Mutating a nanobody against an IS200-like transposase domain

The nanobody covers a surface where aromatic and polar loop residues lie beside a helix bearing tryptophan, lysine and leucine. This surface belongs to a transposase IS200-like domain-containing protein from Bacteroidota. All structures and outcomes are computed rather than measured, with each effect resting on how a structure prediction model scores the interface.

Target sequence: MQLTANSNDTYFVTLTIVYWIDIFTRLQYKDMIIGNLEYCRKEKGLEIFSYVIMTNHLHLIARSTKKTLSNVLRDFKTFTSKELYKAIKENPQESRKRWMIKLFENAGKLNKLNKNFQVWQNKNQPIIMSNYKQFLVKQNYIHQNPVLAGFVANDFEYLYSSAGEDSPLIVDEY

Starting nanobody: QVQLVESGGGLVQAGGSLRLSCAASGSTISDYVMGWYRQAPGKQRELVAAILDDGSTAYADSVKGRFTLSRDNAKNTVYLQMNSLKPEDTAVYYCNVASNEIYWGQGTQVTVSS

Co-folded model of the target and the binder:
Amino acid sequence: MQLTANSNDTYFVTLTIVYWIDIFTRLQYKDMIIGNLEYCRKEKGLEIFSYVIMTNHLHLIARSTKKTLSNVLRDFKTFTSKELYKAIKENPQESRKRWMIKLFENAGKLNKLNKNFQVWQNKNQPIIMSNYKQFLVKQNYIHQNPVLAGFVANDFEYLYSSAGEDSPLIVDEY
Amino acid sequence: QVQLVESGGGLVQAGGSLRLSCAASGSTISDYVMGWYRQAPGKQRELVAAILDDGSTAYADSVKGRFTLSRDNAKNTVYLQMNSLKPEDTAVYYCNVASNEIYWGQGTQVTVSS
Repeated sequence: MQLTANSNDTYFVTLTIVYWIDIFTRLQYKDMIIGNLEYCRKEKGLEIFSYVIMTNHLHLIARSTKKTLSNVLRDFKTFTSKELYKAIKENPQESRKRWMIKLFENAGKLNKLNKNFQVWQNKNQPIIMSNYKQFLVKQNYIHQNPVLAGFVANDFEYLYSSAGEDSPLIVDEY
Repeated sequence: QVQLVESGGGLVQAGGSLRLSCAASGSTISDYVMGWYRQAPGKQRELVAAILDDGSTAYADSVKGRFTLSRDNAKNTVYLQMNSLKPEDTAVYYCNVASNEIYWGQGTQVTVSS
């Protein structure tokens, strides 16, 4: 389990919602993730070379130019946990809020830091990109995720992916 | 230390029913959150249903109205009644309990043929 042993390295990471809850079936919550990724790119030295937002997880190929990638991802998880928790509690259209909030609070209780709530699993499952070929393999994996899940026939049809023709997030050149 | 044993999986035609069981030993389940999860090939694991420590239940939108979660405290067992099964319900189903840590069963295969 080696996240960001070298802050200049590029990693494939997976950020997963606690209890594998499918919170991102609502576009509102995906858009919050996009906004926070953009903030991290502009303000925290995050470079994102590929991404996809699935229903309960996010894949990134990313690097940090300022802090360690681990530190940037921790800040990202902290900010988005608070925003998602509040948005879910306050969304009158979110029929799942009662049990989702209870599960987030249960996950926080189980965390060794005894948090009030937790939205993201602790692990990021980092895989280092040692060369350009490894990057291309993982980029293709990311882009094929929505196709294999059956959401779209072609990768360019999925909006919340770096493969998407209308992707709301402009990725960095590797 | 908690052990979980899932059973009740199998092959069923679309529209059919199955009942999954998750028997726990080593701890009383009524005090804890327990859930059913599933993972199909090429997909991420997802929450199917959970029963909370206060007895209330949670269901994924994709299964709501078709699946029913129940708990039998005398048998220390949680059941998932799956009705109106569809091919997209095909997956390995896992039970867990979230006590002071999370314990998982080995999983049981559910295959829904069209």

Numbering is sequential along each chain and follows no antibody scheme. Initially, the binder's framework covers target Tyr19 and Trp20, while its CDR2 meets the target helix at Trp99, Lys102 and Leu103. Each candidate is made from, and compared with, the best binder so far, called the reference.

1. What does Val33Asp in CDR1 do? Predicted affinity decreases sharply. The valine only grazes target Leu103 and Asn106, and with aspartate the binder cannot be placed reliably. A plausible reason is the cost of stripping water from a charged group beside a leucine.

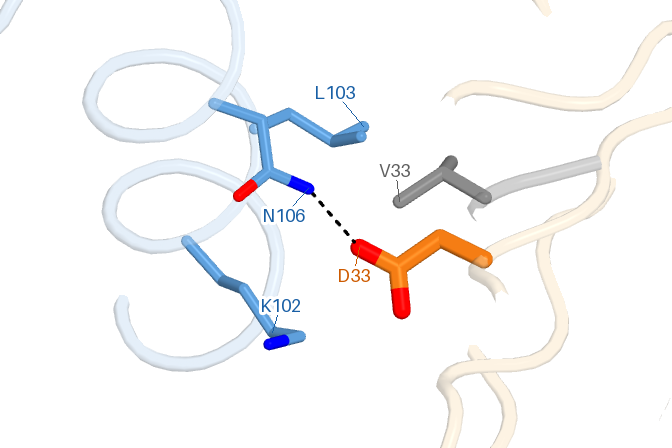
Val33Asp is shown near target Lys102, Leu103 and Asn106, with the old side chain gray, the new one orange and target residues blue. Only one of the repeated predictions is pictured each time, with dashes for its possible hydrogen bonds; the discussion ignores those that don't recur across predictions.

2. How does Ile102Val in CDR3 fare? The score is essentially unchanged, and the starting design remains the reference. Neither side chain keeps a steady contact with the target, so removing one carbon probably costs little.

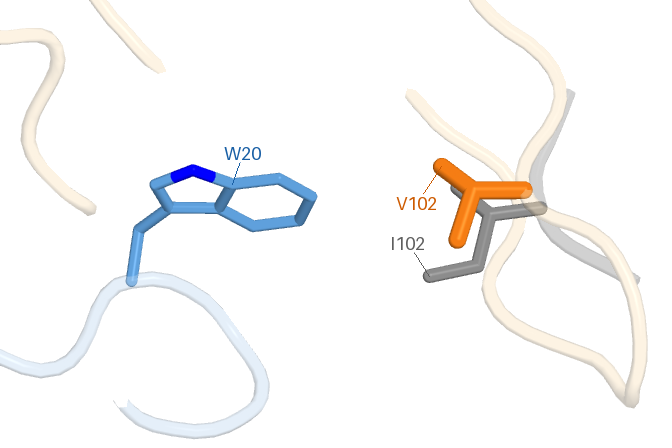
Ile102Val is shown near target Trp20, with the old binder laid onto the new pose.

3. What follows from Tyr59Val in CDR2? The candidate is superior by the score and becomes the reference. Both the large aromatic ring and the small branched side chain merely brush target Trp99, so these contacts do not explain the gain.

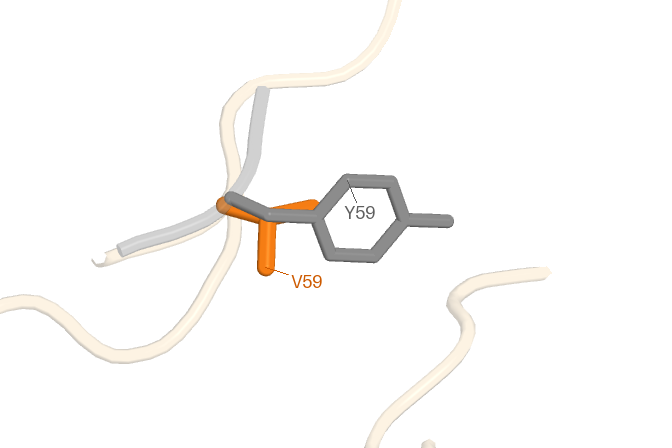
Tyr59Val is shown, with no target residue close enough to be drawn.

4. What happens when Asp54Gln and Ala58Ser in CDR2 join Ala98Arg in CDR3? The candidate underperforms badly in silico and has no dependable pose. In the reference, binder Asp54 forms a salt bridge with target Lys102, while the two alanines rest against target Trp99 and Tyr19, respectively. Lost charge pairing, added polarity and crowding could each contribute.

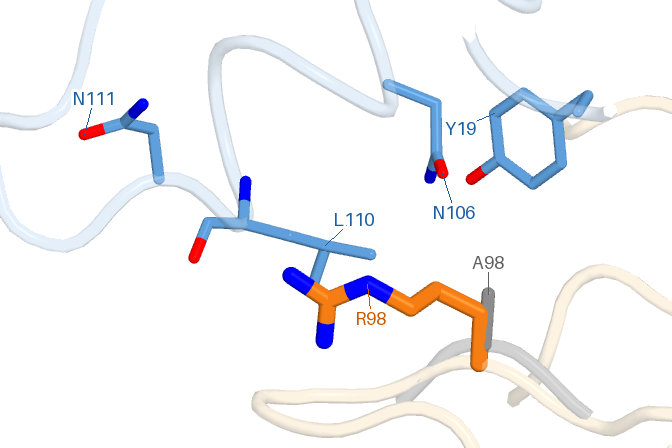
Ala98Arg is shown near target Tyr19, Asn106, Leu110 and Asn111, with the variant laid onto the earlier design's pose.

5. How does Val33Trp compare? It is inferior by the score. In the current reference, the valine sits against target Leu103 and Asn106. Tryptophan keeps Leu103 but trades Asn106 for target Tyr19. Meanwhile, binder Ala98 loses its contact with Tyr19, and binder Ser56 its hydrogen bond to target Lys102, suggesting that the large ring displaces its neighbors.

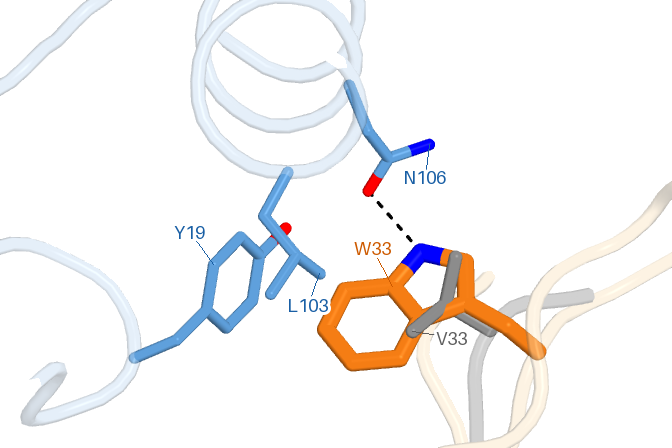
Val33Trp is shown with target Tyr19, Leu103 and Asn106.

6. What does Val33Ala do at the same site? It is expected to reduce affinity greatly. Alanine gives up the valine's packing against target Leu103 and Asn106, and only skims Tyr19 and Asn106. Taken with aspartate and tryptophan, this suggests that the site suits a nonpolar side chain of intermediate size.

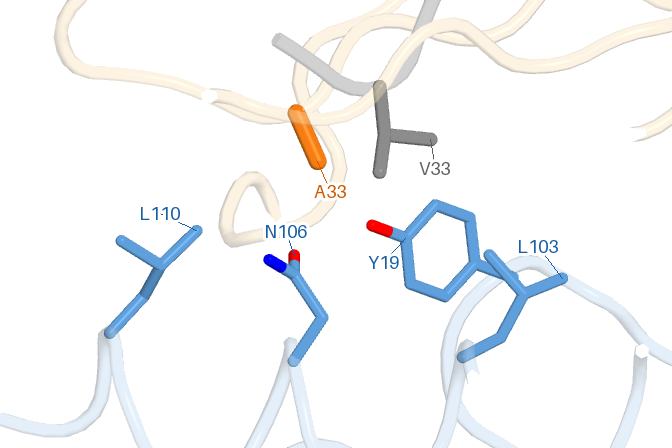
Val33Ala is shown with target Tyr19, Leu103, Asn106 and Leu110.

7. What comes of combining Leu52Phe and Val59Tyr in CDR2 with Asn100Thr in CDR3? Predicted affinity decreases steeply. Phenylalanine adds target Trp99 to the leucine's contacts with Lys102 and Leu103, but binder Val33 loses its hold on Leu103. Binder positions 59 and 100 still just graze target Trp99 and Leu110, respectively. Crowding by the ring or reversal of the earlier gain at 59 may be responsible.

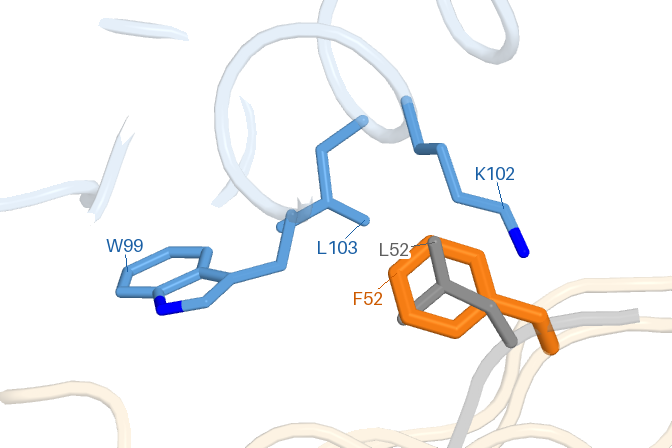
Leu52Phe is shown with target Trp99, Lys102 and Leu103.

8. How do Ser99Thr and Ile102Tyr fare together in CDR3? The candidate outperforms the reference in silico, and both mutations are carried forward. Where isoleucine has no steady partner, tyrosine lies against target Tyr19, Trp20 and Gln121 and hydrogen bonds to the Tyr19 backbone. Binder residue 99 still only brushes target Leu110. Target Trp20 loses its packing with binder Arg45 and its backbone hydrogen bond with binder Leu47. A ring with a polar tip plausibly suits this aromatic loop enough to compensate, although the pair does not isolate it.

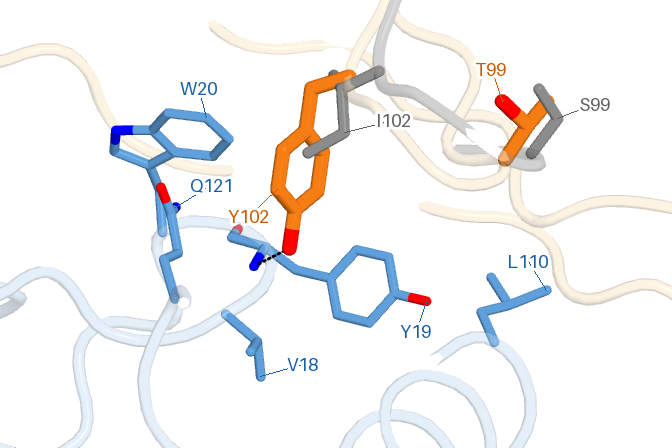
Ile102Tyr and Ser99Thr are shown with target Val18, Tyr19, Trp20, Leu110 and Gln121, with the old binder laid onto the new pose.

9. What is the effect of Leu52Ile with Asn100Lys? Predicted affinity stays about level, and neither mutation is kept. Isoleucine meets target Lys102 and Leu103 as its isomer leucine does. The asparagine has no lasting contact and the lysine scarcely reaches target Leu110, so the interface appears little altered.

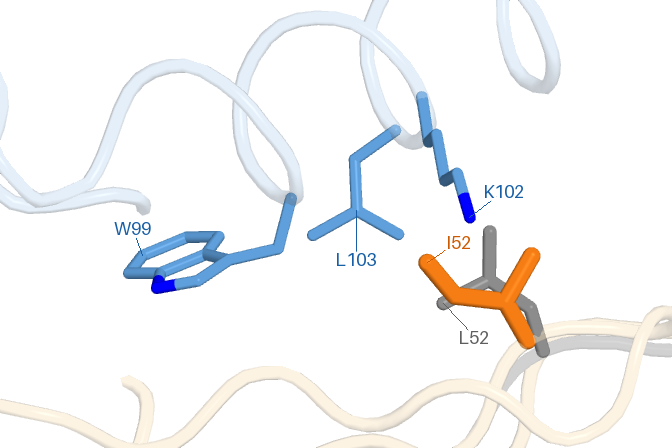
Leu52Ile is shown with target Trp99, Lys102 and Leu103.

10. What does Ala58Ile do? It is expected to reduce affinity. Alanine rests against target Trp99, and isoleucine keeps that contact while also reaching Leu103. The added contact does not explain the loss, though a branched side chain may fit awkwardly where a methyl group suffices.

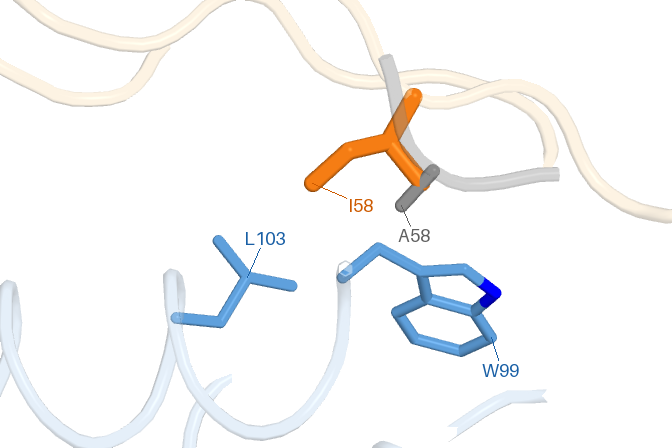
Ala58Ile is shown with target Trp99 and Leu103.

11. How does the CDR2 combination of Leu52Ile, Asp54Glu and Val59Ile compare? Predicted affinity increases, making this the reference. Binder Ile52 now meets target Trp99 as well as Lys102 and Leu103. Glu54 loses the aspartate's salt bridge to target Lys102, and residue 59 remains marginal against Trp99. Elsewhere, binder Arg45 and Ser56 gain packing against target Trp20 and Lys102, respectively, while binder Lys43 loses a hydrogen bond to the backbone of target Ala149. Better packing may outweigh the lost polar contacts, but no single mutation can be credited.

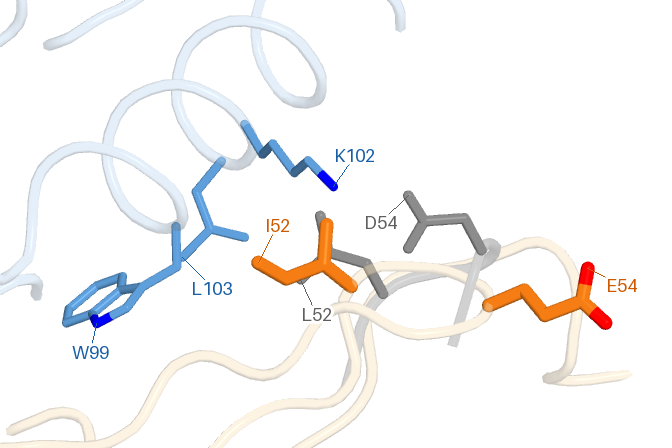
Leu52Ile and Asp54Glu are shown with target Trp99, Lys102 and Leu103.

12. What follows from Thr99Ala in CDR3? The candidate is comparable by the score, so threonine stays. Either residue makes only glancing contact with target Leu110. The threonine therefore seems dispensable, which points toward binder Tyr102 as the likelier source of the gain in candidate 8.

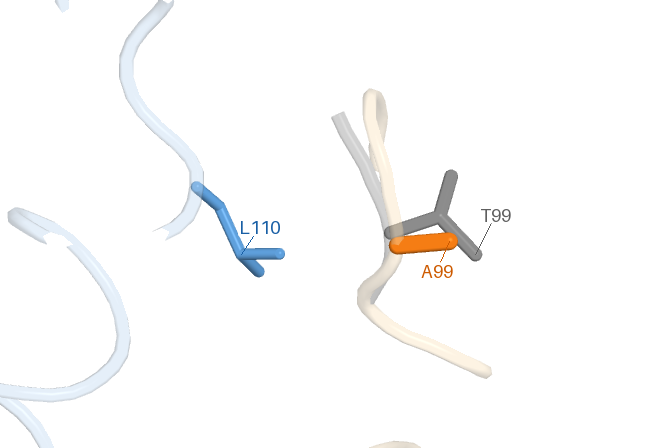
Thr99Ala is shown with target Leu110.

13. What does Ala58Ser do alone? The candidate is far inferior by the score. Serine still lies against target Trp99, but binder Arg45 loses its packing with target Trp20. Since the size change is small, the penalty may come from pressing a hydroxyl against the ring without a hydrogen bond partner. The same mutation could account for much of the loss in candidate 4.

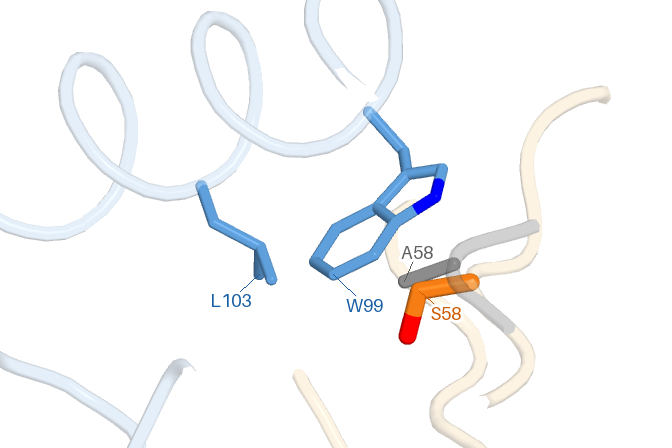
Ala58Ser is shown with target Trp99 and Leu103.

14. How does Ala58Phe fare alongside Asn100Met? The pair is expected to reduce affinity severely, and the model finds no trustworthy placement for the binder. The alanine sits directly against target Trp99, whereas the asparagine hardly reaches target Leu110. Crowding at binder position 58 is thus the likelier cause, though it is not isolated.

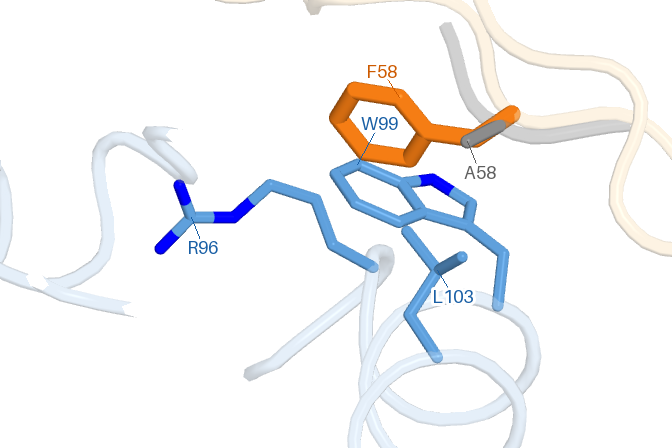
Ala58Phe is shown near target Arg96, Trp99 and Leu103, with the variant laid onto the earlier design's pose.

15. What happens with Asp53Asn in CDR2, together with Ala58Phe and Tyr102Lys? The candidate underperforms by a wide margin in silico, and its pose is too uncertain to assign contacts. Binder Asp53 only skims target Lys102 in the reference, so the other mutations look more consequential. One puts bulk beside target Trp99, and the other removes the ring that meets target Tyr19, Trp20 and Gln121. Their effects cannot be separated.

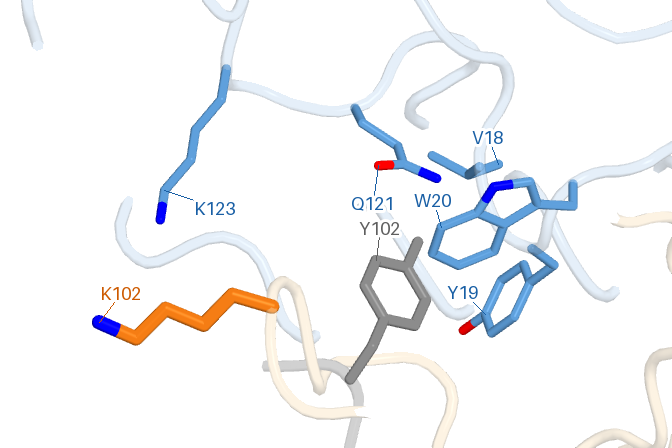
Tyr102Lys is shown near target Val18, Tyr19, Trp20, Gln121 and Lys123, with the variant laid onto the earlier design's pose.

16. What comes of pairing Ile52Phe with Ala58Met? Predicted affinity decreases. Phenylalanine keeps target Lys102 and Leu103 but loses Trp99, which methionine contacts as alanine does. Binder Tyr37 gains a hydrogen bond to the backbone of target Tyr19, and binder Glu54 a salt bridge to Lys102. However, framework Lys43, Gln44 and Arg45 lose their packing against target Ala149, His57 and Trp20, respectively. Extra bulk at the helix may shift the framework away from its partners.

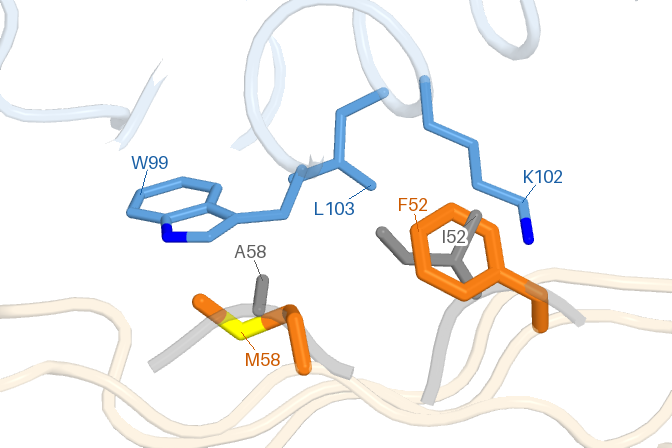
Ile52Phe and Ala58Met are shown with target Trp99, Lys102 and Leu103.

The best design overall is candidate 11, which differs from the start by Leu52Ile, Asp54Glu, Tyr59Ile, Ser99Thr and Ile102Tyr. It is far superior to the start by the score, and its interface is predicted with confidence.

Final nanobody: QVQLVESGGGLVQAGGSLRLSCAASGSTISDYVMGWYRQAPGKQRELVAAIIDEGSTAIADSVKGRFTLSRDNAKNTVYLQMNSLKPEDTAVYYCNVATNEYYWGQGTQVTVSS

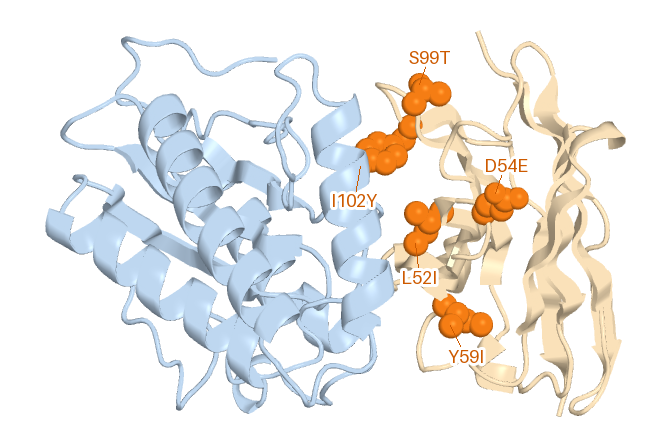
The whole final complex is shown with the target pale blue, the binder pale orange and the side chains that differ from the start as orange spheres.

Against this target, the predictions favor a binder that surrounds the Tyr19 and Trp20 loop with aromatic side chains. Binder Tyr37, Tyr102 and Trp104 do this, supported by Ala98 and Arg45. The framework adds hydrogen bonds from Gln44 to target Asp22 and Thr55, from the Arg45 backbone to target Asn56, and between the backbones of Leu47 and target Trp20. These framework residues are never varied, so their roles rest on modelled contacts alone.

Along the target helix, the predictions favor closely sized nonpolar side chains: valine at binder position 33, isoleucine or leucine at 52, and alanine at 58. Valine or isoleucine appears preferable to tyrosine at 59, while binder positions 99 and 100 tolerate some change and a salt bridge from 54 seems optional. They disfavor charge or a marked size change at 33, polarity or bulk at 58 and, less certainly, phenylalanine at 52, arginine at 98 or loss of the tyrosine at 102.